# Fitting a nanobody loop to a PepSY-like domain

An oily patch bordered by charges poses an awkward chemical problem. A binder has to cover the nonpolar surface without stranding nearby polar groups away from water. The site on this beta-lactamase-inhibitor-like PepSY-like domain-containing protein had that character, with a tryptophan, a proline and aliphatic side chains among glutamates and lysines.

The binder was a 124-residue nanobody. All structures and shifts in binding came from computation, not experiment.

Target: MKKIILSAAFLAFAGMTAVNASEVKSPVAITVKQDSTTKTPVELKDLPEAVKTTLQSEPVKAWTPTAASLVTNADKTQYYEIEVKKDAETAAIKIGVDGKIIQ

Starting nanobody: QVQLQESGGGLVQPGGSLRLSCAASGRTDSNYAMGWFRQAPGKGREFVASITWSGGSTDYTDSVKGRFTISRDNAKNTMYLQMNNLKPEDTATYYCARRELFLINNRPGSYQHWGQGTQVTVSS

Here is the predicted structure of the unmutated complex.
Amino acid sequence: MKKIILSAAFLAFAGMTAVNASEVKSPVAITVKQDSTTKTPVELKDLPEAVKTTLQSEPVKAWTPTAASLVTNADKTQYYEIEVKKDAETAAIKIGVDGKIIQ
Amino acid sequence: QVQLQESGGGLVQPGGSLRLSCAASGRTDSNYAMGWFRQAPGKGREFVASITWSGGSTDYTDSVKGRFTISRDNAKNTMYLQMNNLKPEDTATYYCARRELFLINNRPGSYQHWGQGTQVTVSS
Repeated sequence: MKKIILSAAFLAFAGMTAVNASEVKSPVAITVKQDSTTKTPVELKDLPEAVKTTLQSEPVKAWTPTAASLVTNADKTQYYEIEVKKDAETAAIKIGVDGKIIQ
Repeated sequence: QVQLQESGGGLVQPGGSLRLSCAASGRTDSNYAMGWFRQAPGKGREFVASITWSGGSTDYTDSVKGRFTISRDNAKNTMYLQMNNLKPEDTATYYCARRELFLINNRPGSYQHWGQGTQVTVSS
């Protein structure tokens, strides 16, 4: 198991620009650069069409998707991790944003 | 019908080495991956290492990196696990397994075929 800590780099000095109508201040965090992978839940219906096409392809479609996450690596590359089941077995499939399976 | 048979387990002192083998039979293609899992008493099966059959691409769980090496011999239809610098926490039944390439390599549910297991005991 990889021990990757979520990293987020915010440009604290990218600046809050004060404009005439001061709006709700976003919680701009001054952050030290972090080295981590993040997983964000995604609804199955919101998956890209390329990913949905892959999930319907043989032999992948024998497995039923049950959940999905968008994984963002430290280098900002992204892929979807799709939880799947078949009978009593559970597994996952990594699929790039372009619909290609990552092995 | 795919059949997998492990061998090479045994009793070894801490710091010692063992080489496990997994002979496969009954398959006709190379478009799959194989892996090693281990199970200590009272625990679930833990991923150890995986290798894609055609390309030879490998992956390892963190606790064995640098100590264990997975390999395969396509001509003999056999996968190996060279285990060096063995530690008491490596004590387990070791299973070889085969999976489809599109499934994630570190979950038991990804693997459709399993061997019978071979015992590795690391004891002073």

Numbering runs sequentially along each chain, without an antibody scheme. The nanobody initially engaged through residues 101 to 104 and R107 of its CDR3 loop. Each variant was compared with its parent, the best design up to that point.

## L to T at position 101, G to Q at position 109

The binder's L101 rested against target Q103, while G109 grazed target W63, E89, T90 and A91. Mutated together, they gave a variant that outperformed the start in silico and became the parent.

T101 only brushed target Q103, and Q109 only T90 and A91. The gains lay elsewhere: binder L103 added packing on A91 and a hydrogen bond from its backbone to target Q103, and binder I104 reached I93. Binder R107 lost its salt bridge to E83 but kept one to E81. The loop may have settled more snugly, though neither mutation can be credited alone.

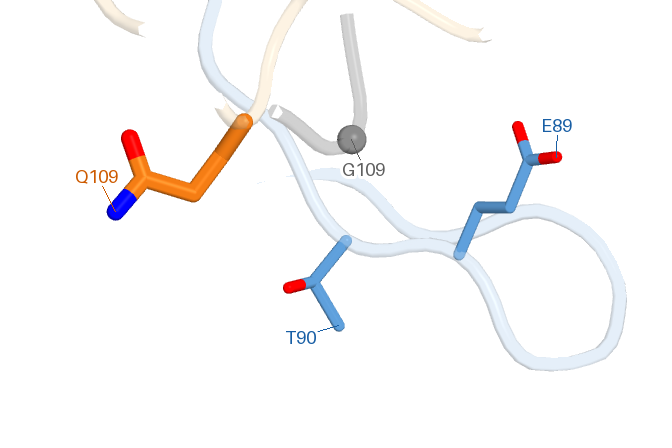
G to Q at position 109 near target E89 and T90, with the old side chain gray, the new one orange and target residues blue. Here and below, any dashes link polar atoms that lie close in one sampled model; the text follows the consensus of the predictions, so the two can differ.

## F to L at position 102, R to Y at position 107

The binder's F102 lay against five nonpolar target residues: P59, V60, W63, I93 and I101. Its R107 paired with target E81, close to the like charge of K39. This variant underperformed badly in silico, with no reliable binding pose. Leucine covers less surface than phenylalanine and tyrosine cannot form a salt bridge, so either could have been responsible.

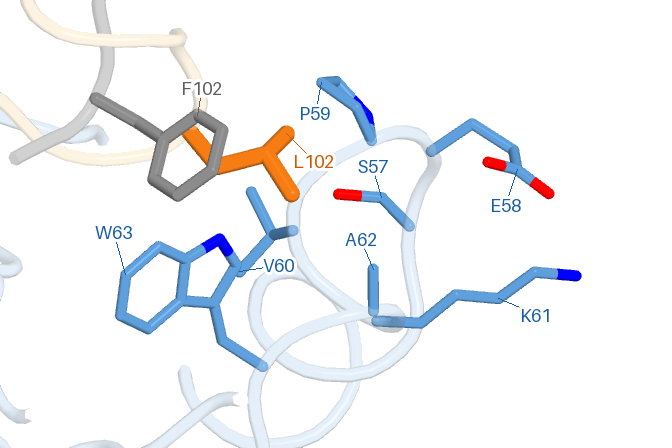
F to L at position 102, overlaid on the parent's pose, with target residues S57 through W63.

## I to H at position 104

The binder's I104 packed against target E81, A92, I93 and K94, and formed a backbone-to-backbone hydrogen bond with A92. Histidine was expected to hurt binding severely, and the complex could not be modelled with confidence. Isoleucine's branched side chain favors an extended backbone, which probably suited pairing with the target strand better than a polar ring did.

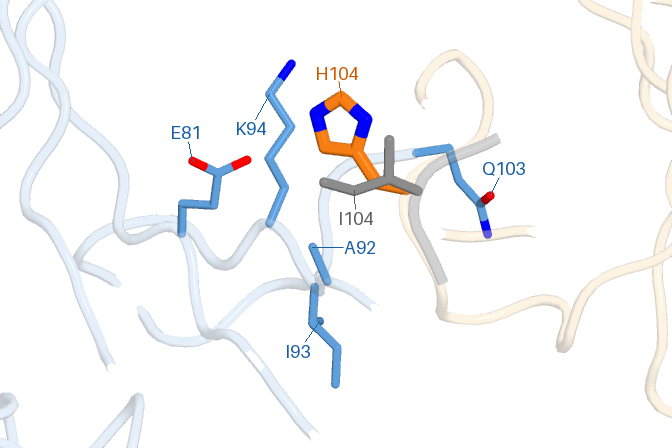
I to H at position 104, with target E81, A92, I93, K94 and Q103.

## F to L at position 102, R to W at position 107

Leucine again replaced the binder's ring on the nonpolar patch, while tryptophan replaced the arginine paired with target E81. The variant fell far below the parent in silico and had no dependable pose. Like tyrosine, tryptophan offered no positive charge, but the shared leucine left the cause unresolved.

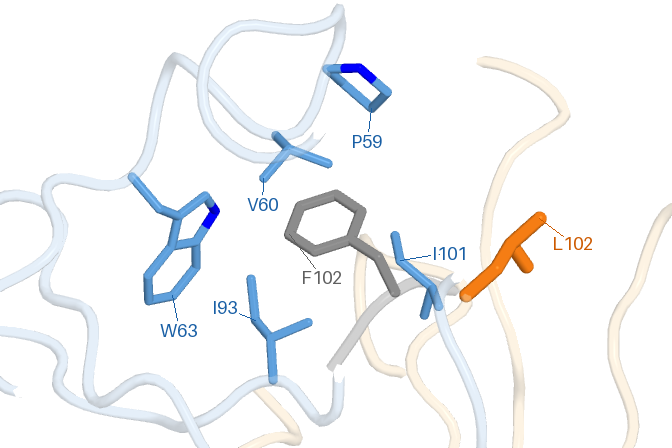
F to L at position 102, superimposed on the parent's pose, with target P59, V60, W63, I93 and I101.

## F to A at position 102, S to T at position 110

Unlike the well-packed F102, the binder's S110 only skimmed target A91. Mutating both was expected to hurt greatly, leaving the placement uncertain. Removing an entire ring seemed a likelier cause than adding a methyl group at the periphery, although the two were not separated.

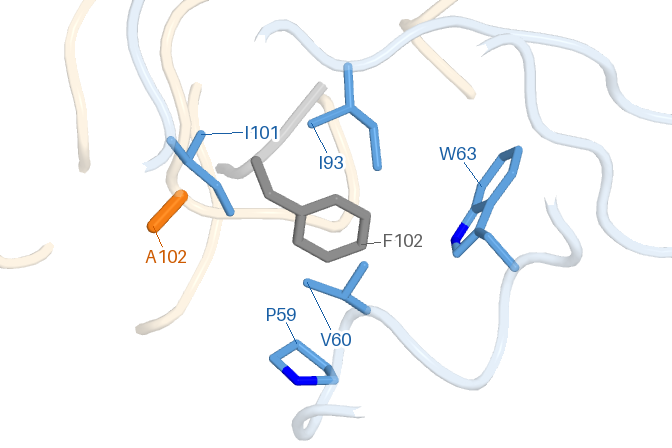
F to A at position 102, set on the parent's pose, with target P59, V60, W63, I93 and I101.

## T to K at position 101, S to R at position 110

Both binder residues made glancing contacts, T101 with target Q103 and S110 with A91. The variant underperformed by a wide margin in silico, and no convincing complex emerged. The old contacts did not explain this, though two long cationic side chains might have crowded the loop or been repelled by target lysines.

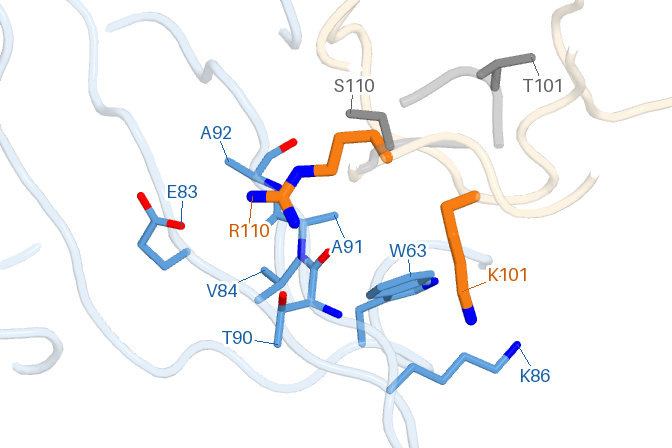
S to R at position 110 and T to K at position 101, on the parent's pose, with target residues including W63, E83, K86 and A91.

## N to R at position 105

The binder's N105 leaned on target Q103 and hydrogen-bonded to it through its own backbone. Arginine underperformed in silico, so the parent stayed.

R105 still packed on that glutamine, now bonding to the target residue's backbone, and binder T101 gained a backbone hydrogen bond to it too. These contacts offered no clear reason for the decline. Holding a long, flexible side chain in place may have cost more than it returned.

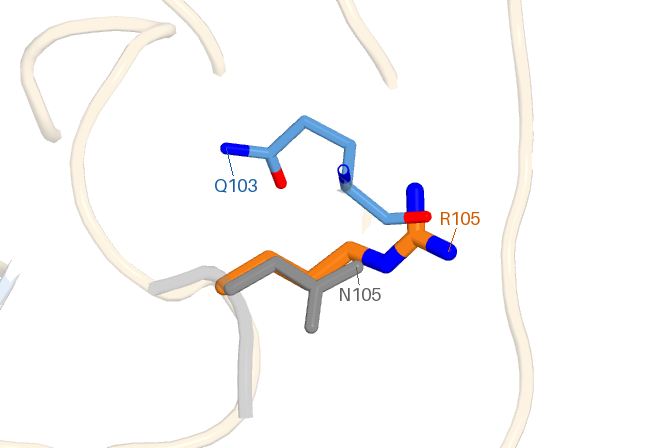
N to R at position 105, beside target Q103.

## I to K at position 104

The binder's I104 lay along target A92 to K94, also touching E81. Lysine was expected to hurt sharply, and the model gave no trustworthy pose. It could in principle have paired with E81, but it also brought positive charge toward K94 and gave up the compact, branched shape that apparently fitted there.

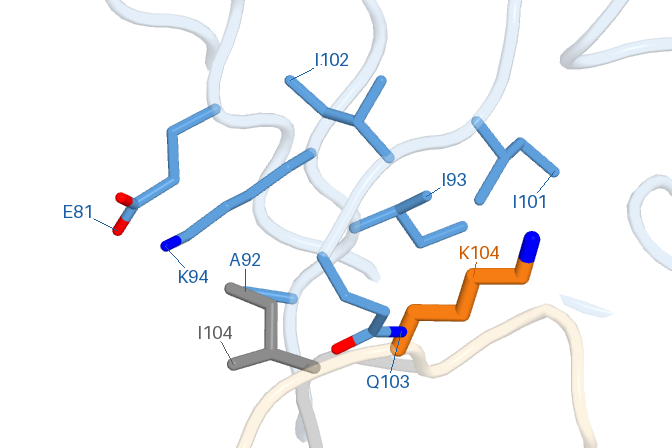
I to K at position 104, overlaid on the parent's pose, with target residues including E81, A92, I93 and K94.

## N to T at position 31

The binder's N31, in CDR1, made only a faint contact with target P59. Threonine was expected to help, and this variant became the parent, keeping T101 and Q109.

T31 had no steady contact with the target. Instead, binder E100 in CDR3 gained a hydrogen bond to W63 and a salt bridge to K86. The benefit was therefore probably indirect, perhaps a shift in how the neighboring loops sat together.

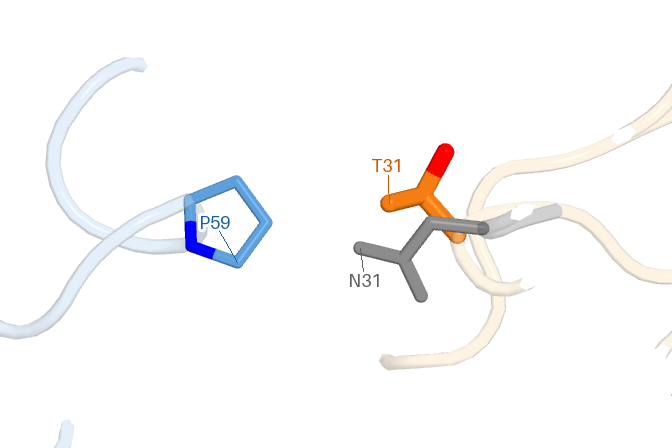
N to T at position 31, near target P59.

## F to A at position 102, R to Y at position 107

These mutations removed the binder's ring from the patch around target W63 and its charge from beside E81. In silico the variant greatly underperformed the new parent, with no credible pose. Losing both nonpolar packing and a salt bridge plausibly left too little to orient the loop.

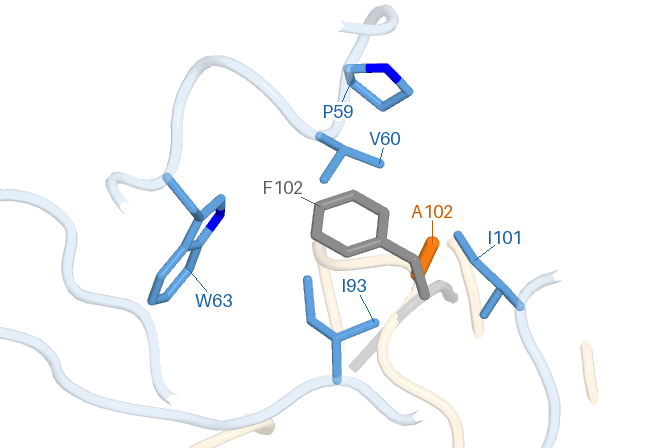
F to A at position 102, placed on the parent's pose, with target P59, V60, W63, I93 and I101.

## L to I at position 103

The binder's L103 packed on target W63, A91 and I93, with its backbone bonded to target Q103. Isoleucine was expected to hurt substantially, and the pose became unreliable. The two residues are isomers, so shape was the likely issue: branching closer to the backbone could have spoiled the packing or the loop's conformation.

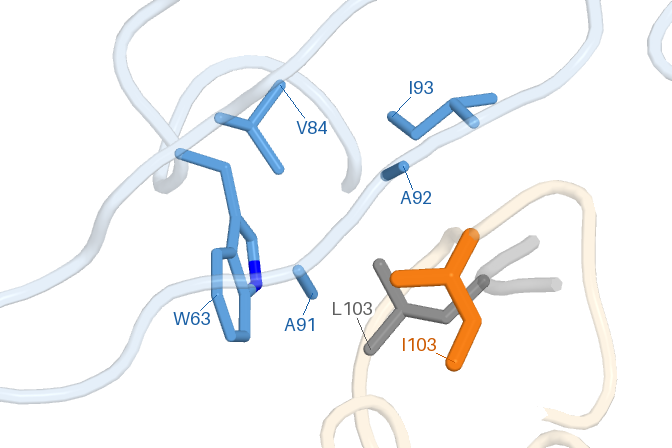
L to I at position 103, on the parent's pose, with target W63, V84, A91, A92 and I93.

## I to F at position 104, N to A at position 105

The binder's I104 gripped the strand around target A92, and N105 lay against target Q103. Replacing both underperformed heavily in silico, without a well-defined complex. Phenylalanine may have been too bulky, or alanine too small to preserve the neighboring contact.

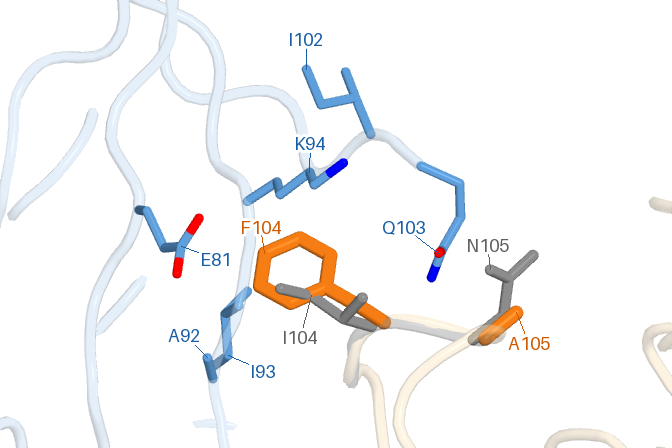
I to F at position 104 and N to A at position 105, on the parent's pose, with target residues including A92, I93, K94 and Q103.

## R to K at position 107, Q to G at position 109

The binder's R107 bridged to target E81, while Q109 lightly touched T90 and A91. This pair was expected to hurt a great deal, and no pose could be trusted. Lysine kept the charge but lacked arginine's reach and forked hydrogen-bonding group. Restoring glycine might also have loosened the loop.

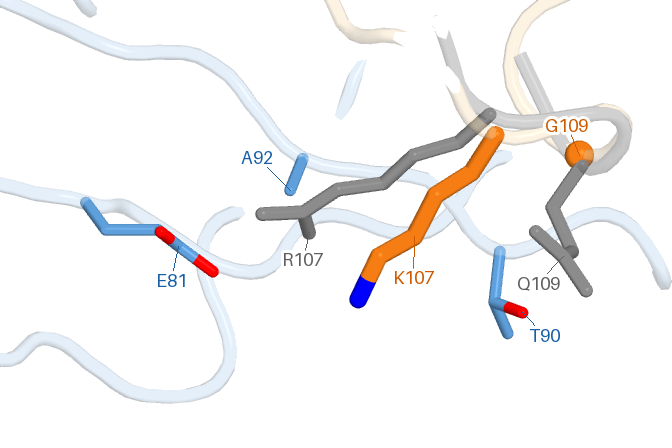
R to K at position 107 and Q to G at position 109, on the parent's pose, with target E81, T90 and A92.

## I to F at position 104, S to G at position 110

Here the binder's strand-packing I104 was mutated along with S110, which just reached target A91. The result was severe underperformance in silico and an unresolved pose. Phenylalanine had now fared poorly with two different partners, suggesting a bad fit without isolating it.

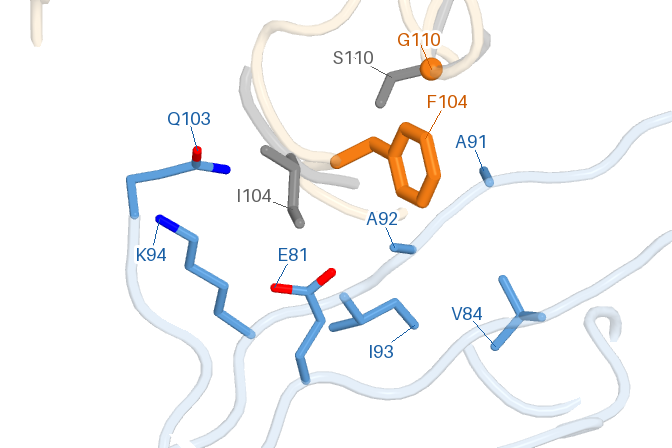
I to F at position 104 and S to G at position 110, on the parent's pose, with target residues including E81, A91, A92 and K94.

## F to H at position 102

The binder's F102, spanning the patch from target P59 to I93, was mutated on its own. Histidine was expected to hurt drastically and yielded no firm pose. An aromatic ring was apparently not enough, as this smaller one carries nitrogens that are costly to remove from water.

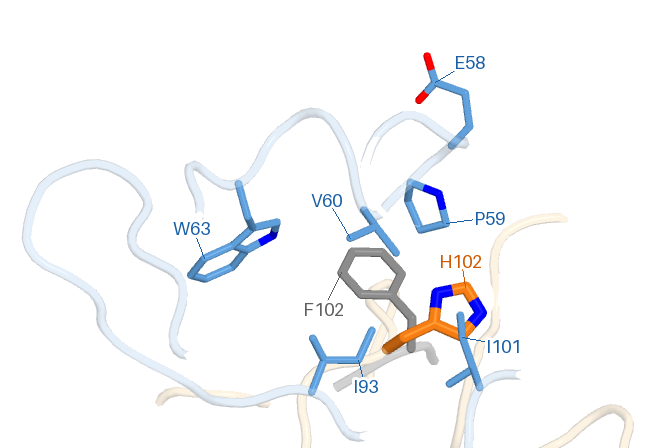
F to H at position 102, with target E58, P59, V60, W63, I93 and I101.

## L to V at position 103, I to K at position 104

The binder's L103 and I104 both packed on target I93 and both made backbone hydrogen bonds. The double mutant underperformed markedly in silico, lacking any clear placement. Lysine had already done this alone on the previous parent, so valine's contribution was unknown.

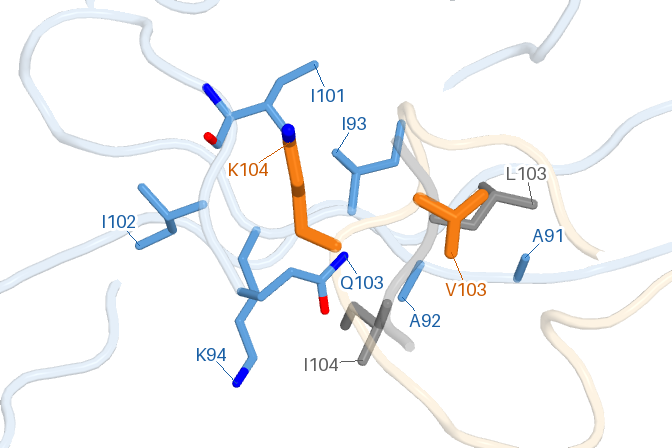
L to V at position 103 and I to K at position 104, on the parent's pose, with target residues including A91, A92, I93 and K94.

## F to D at position 102

Aspartate took the place of the binder's ring against target P59, V60, W63, I93 and I101. It was expected to hurt badly, and no stable placement was found. A short carboxylate would cover little of that patch and find no countercharge among those residues.

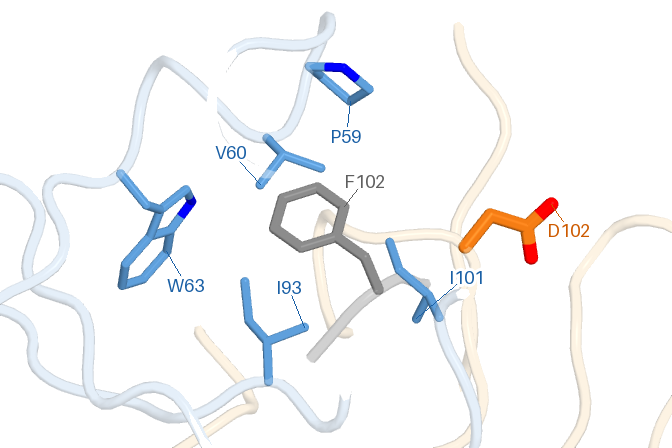
D in place of F at position 102, on the parent's pose, with target P59, V60, W63, I93 and I101.

## R to Y at position 99, R to K at position 107

The binder's R99 grazed target Q103, and R107 paired with E81. In silico, this variant underperformed steeply, with its pose in doubt. Lysine may have been a poor stand-in for arginine, or tyrosine may have disturbed the base of CDR3.

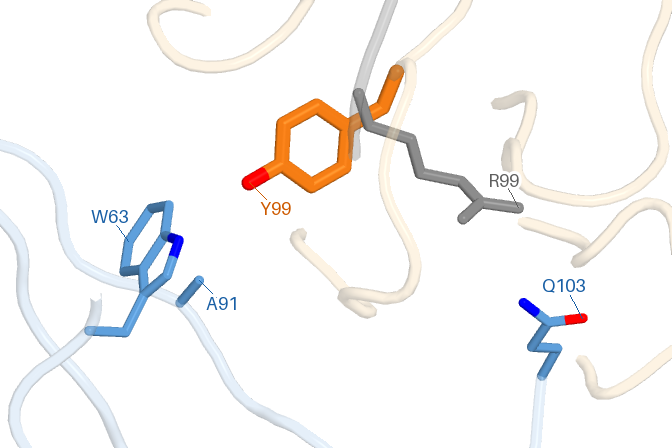
R to Y at position 99, with target W63, A91 and Q103.

## What this target wants from a binder

The best design carried three mutations: N to T at position 31, L to T at position 101 and G to Q at position 109. It far outperformed the start in silico, with a confidently predicted interface.

Final nanobody: QVQLQESGGGLVQPGGSLRLSCAASGRTDSTYAMGWFRQAPGKGREFVASITWSGGSTDYTDSVKGRFTISRDNAKNTMYLQMNNLKPEDTATYYCARRETFLINNRPQSYQHWGQGTQVTVSS

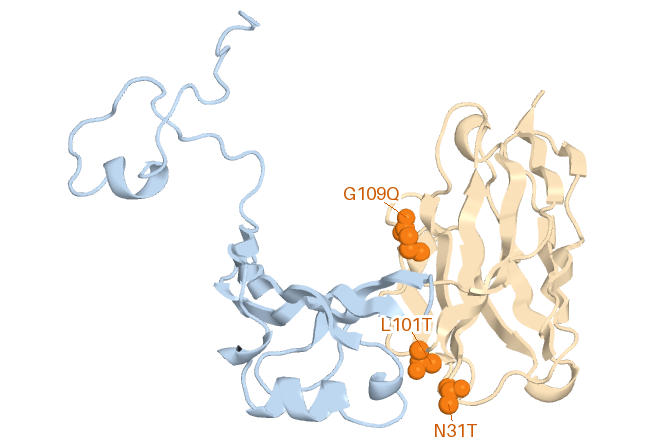
The whole final complex, with the target pale blue, the binder pale orange and side chains that differ from the start as orange spheres.

The predictions favored a nonpolar CDR3 core with closely specified shapes. That meant phenylalanine at binder position 102 for the patch around target W63, leucine at 103 against W63, A91 and I93, and isoleucine at 104, its backbone paired with A92.

Around that core, they favored polar partners: binder E100 for target W63 and K86, N105 for target Q103, and R107 for E81, although R107 was never mutated alone. Binder Q112 added packing on W63 and E89.

The models argued against polar or charged side chains at 102 and 104, altered branching at 103, and arginine at 105. The predicted gains came from mutations at the margins, which left the core residues intact while their neighbors in the interface picked up new contacts.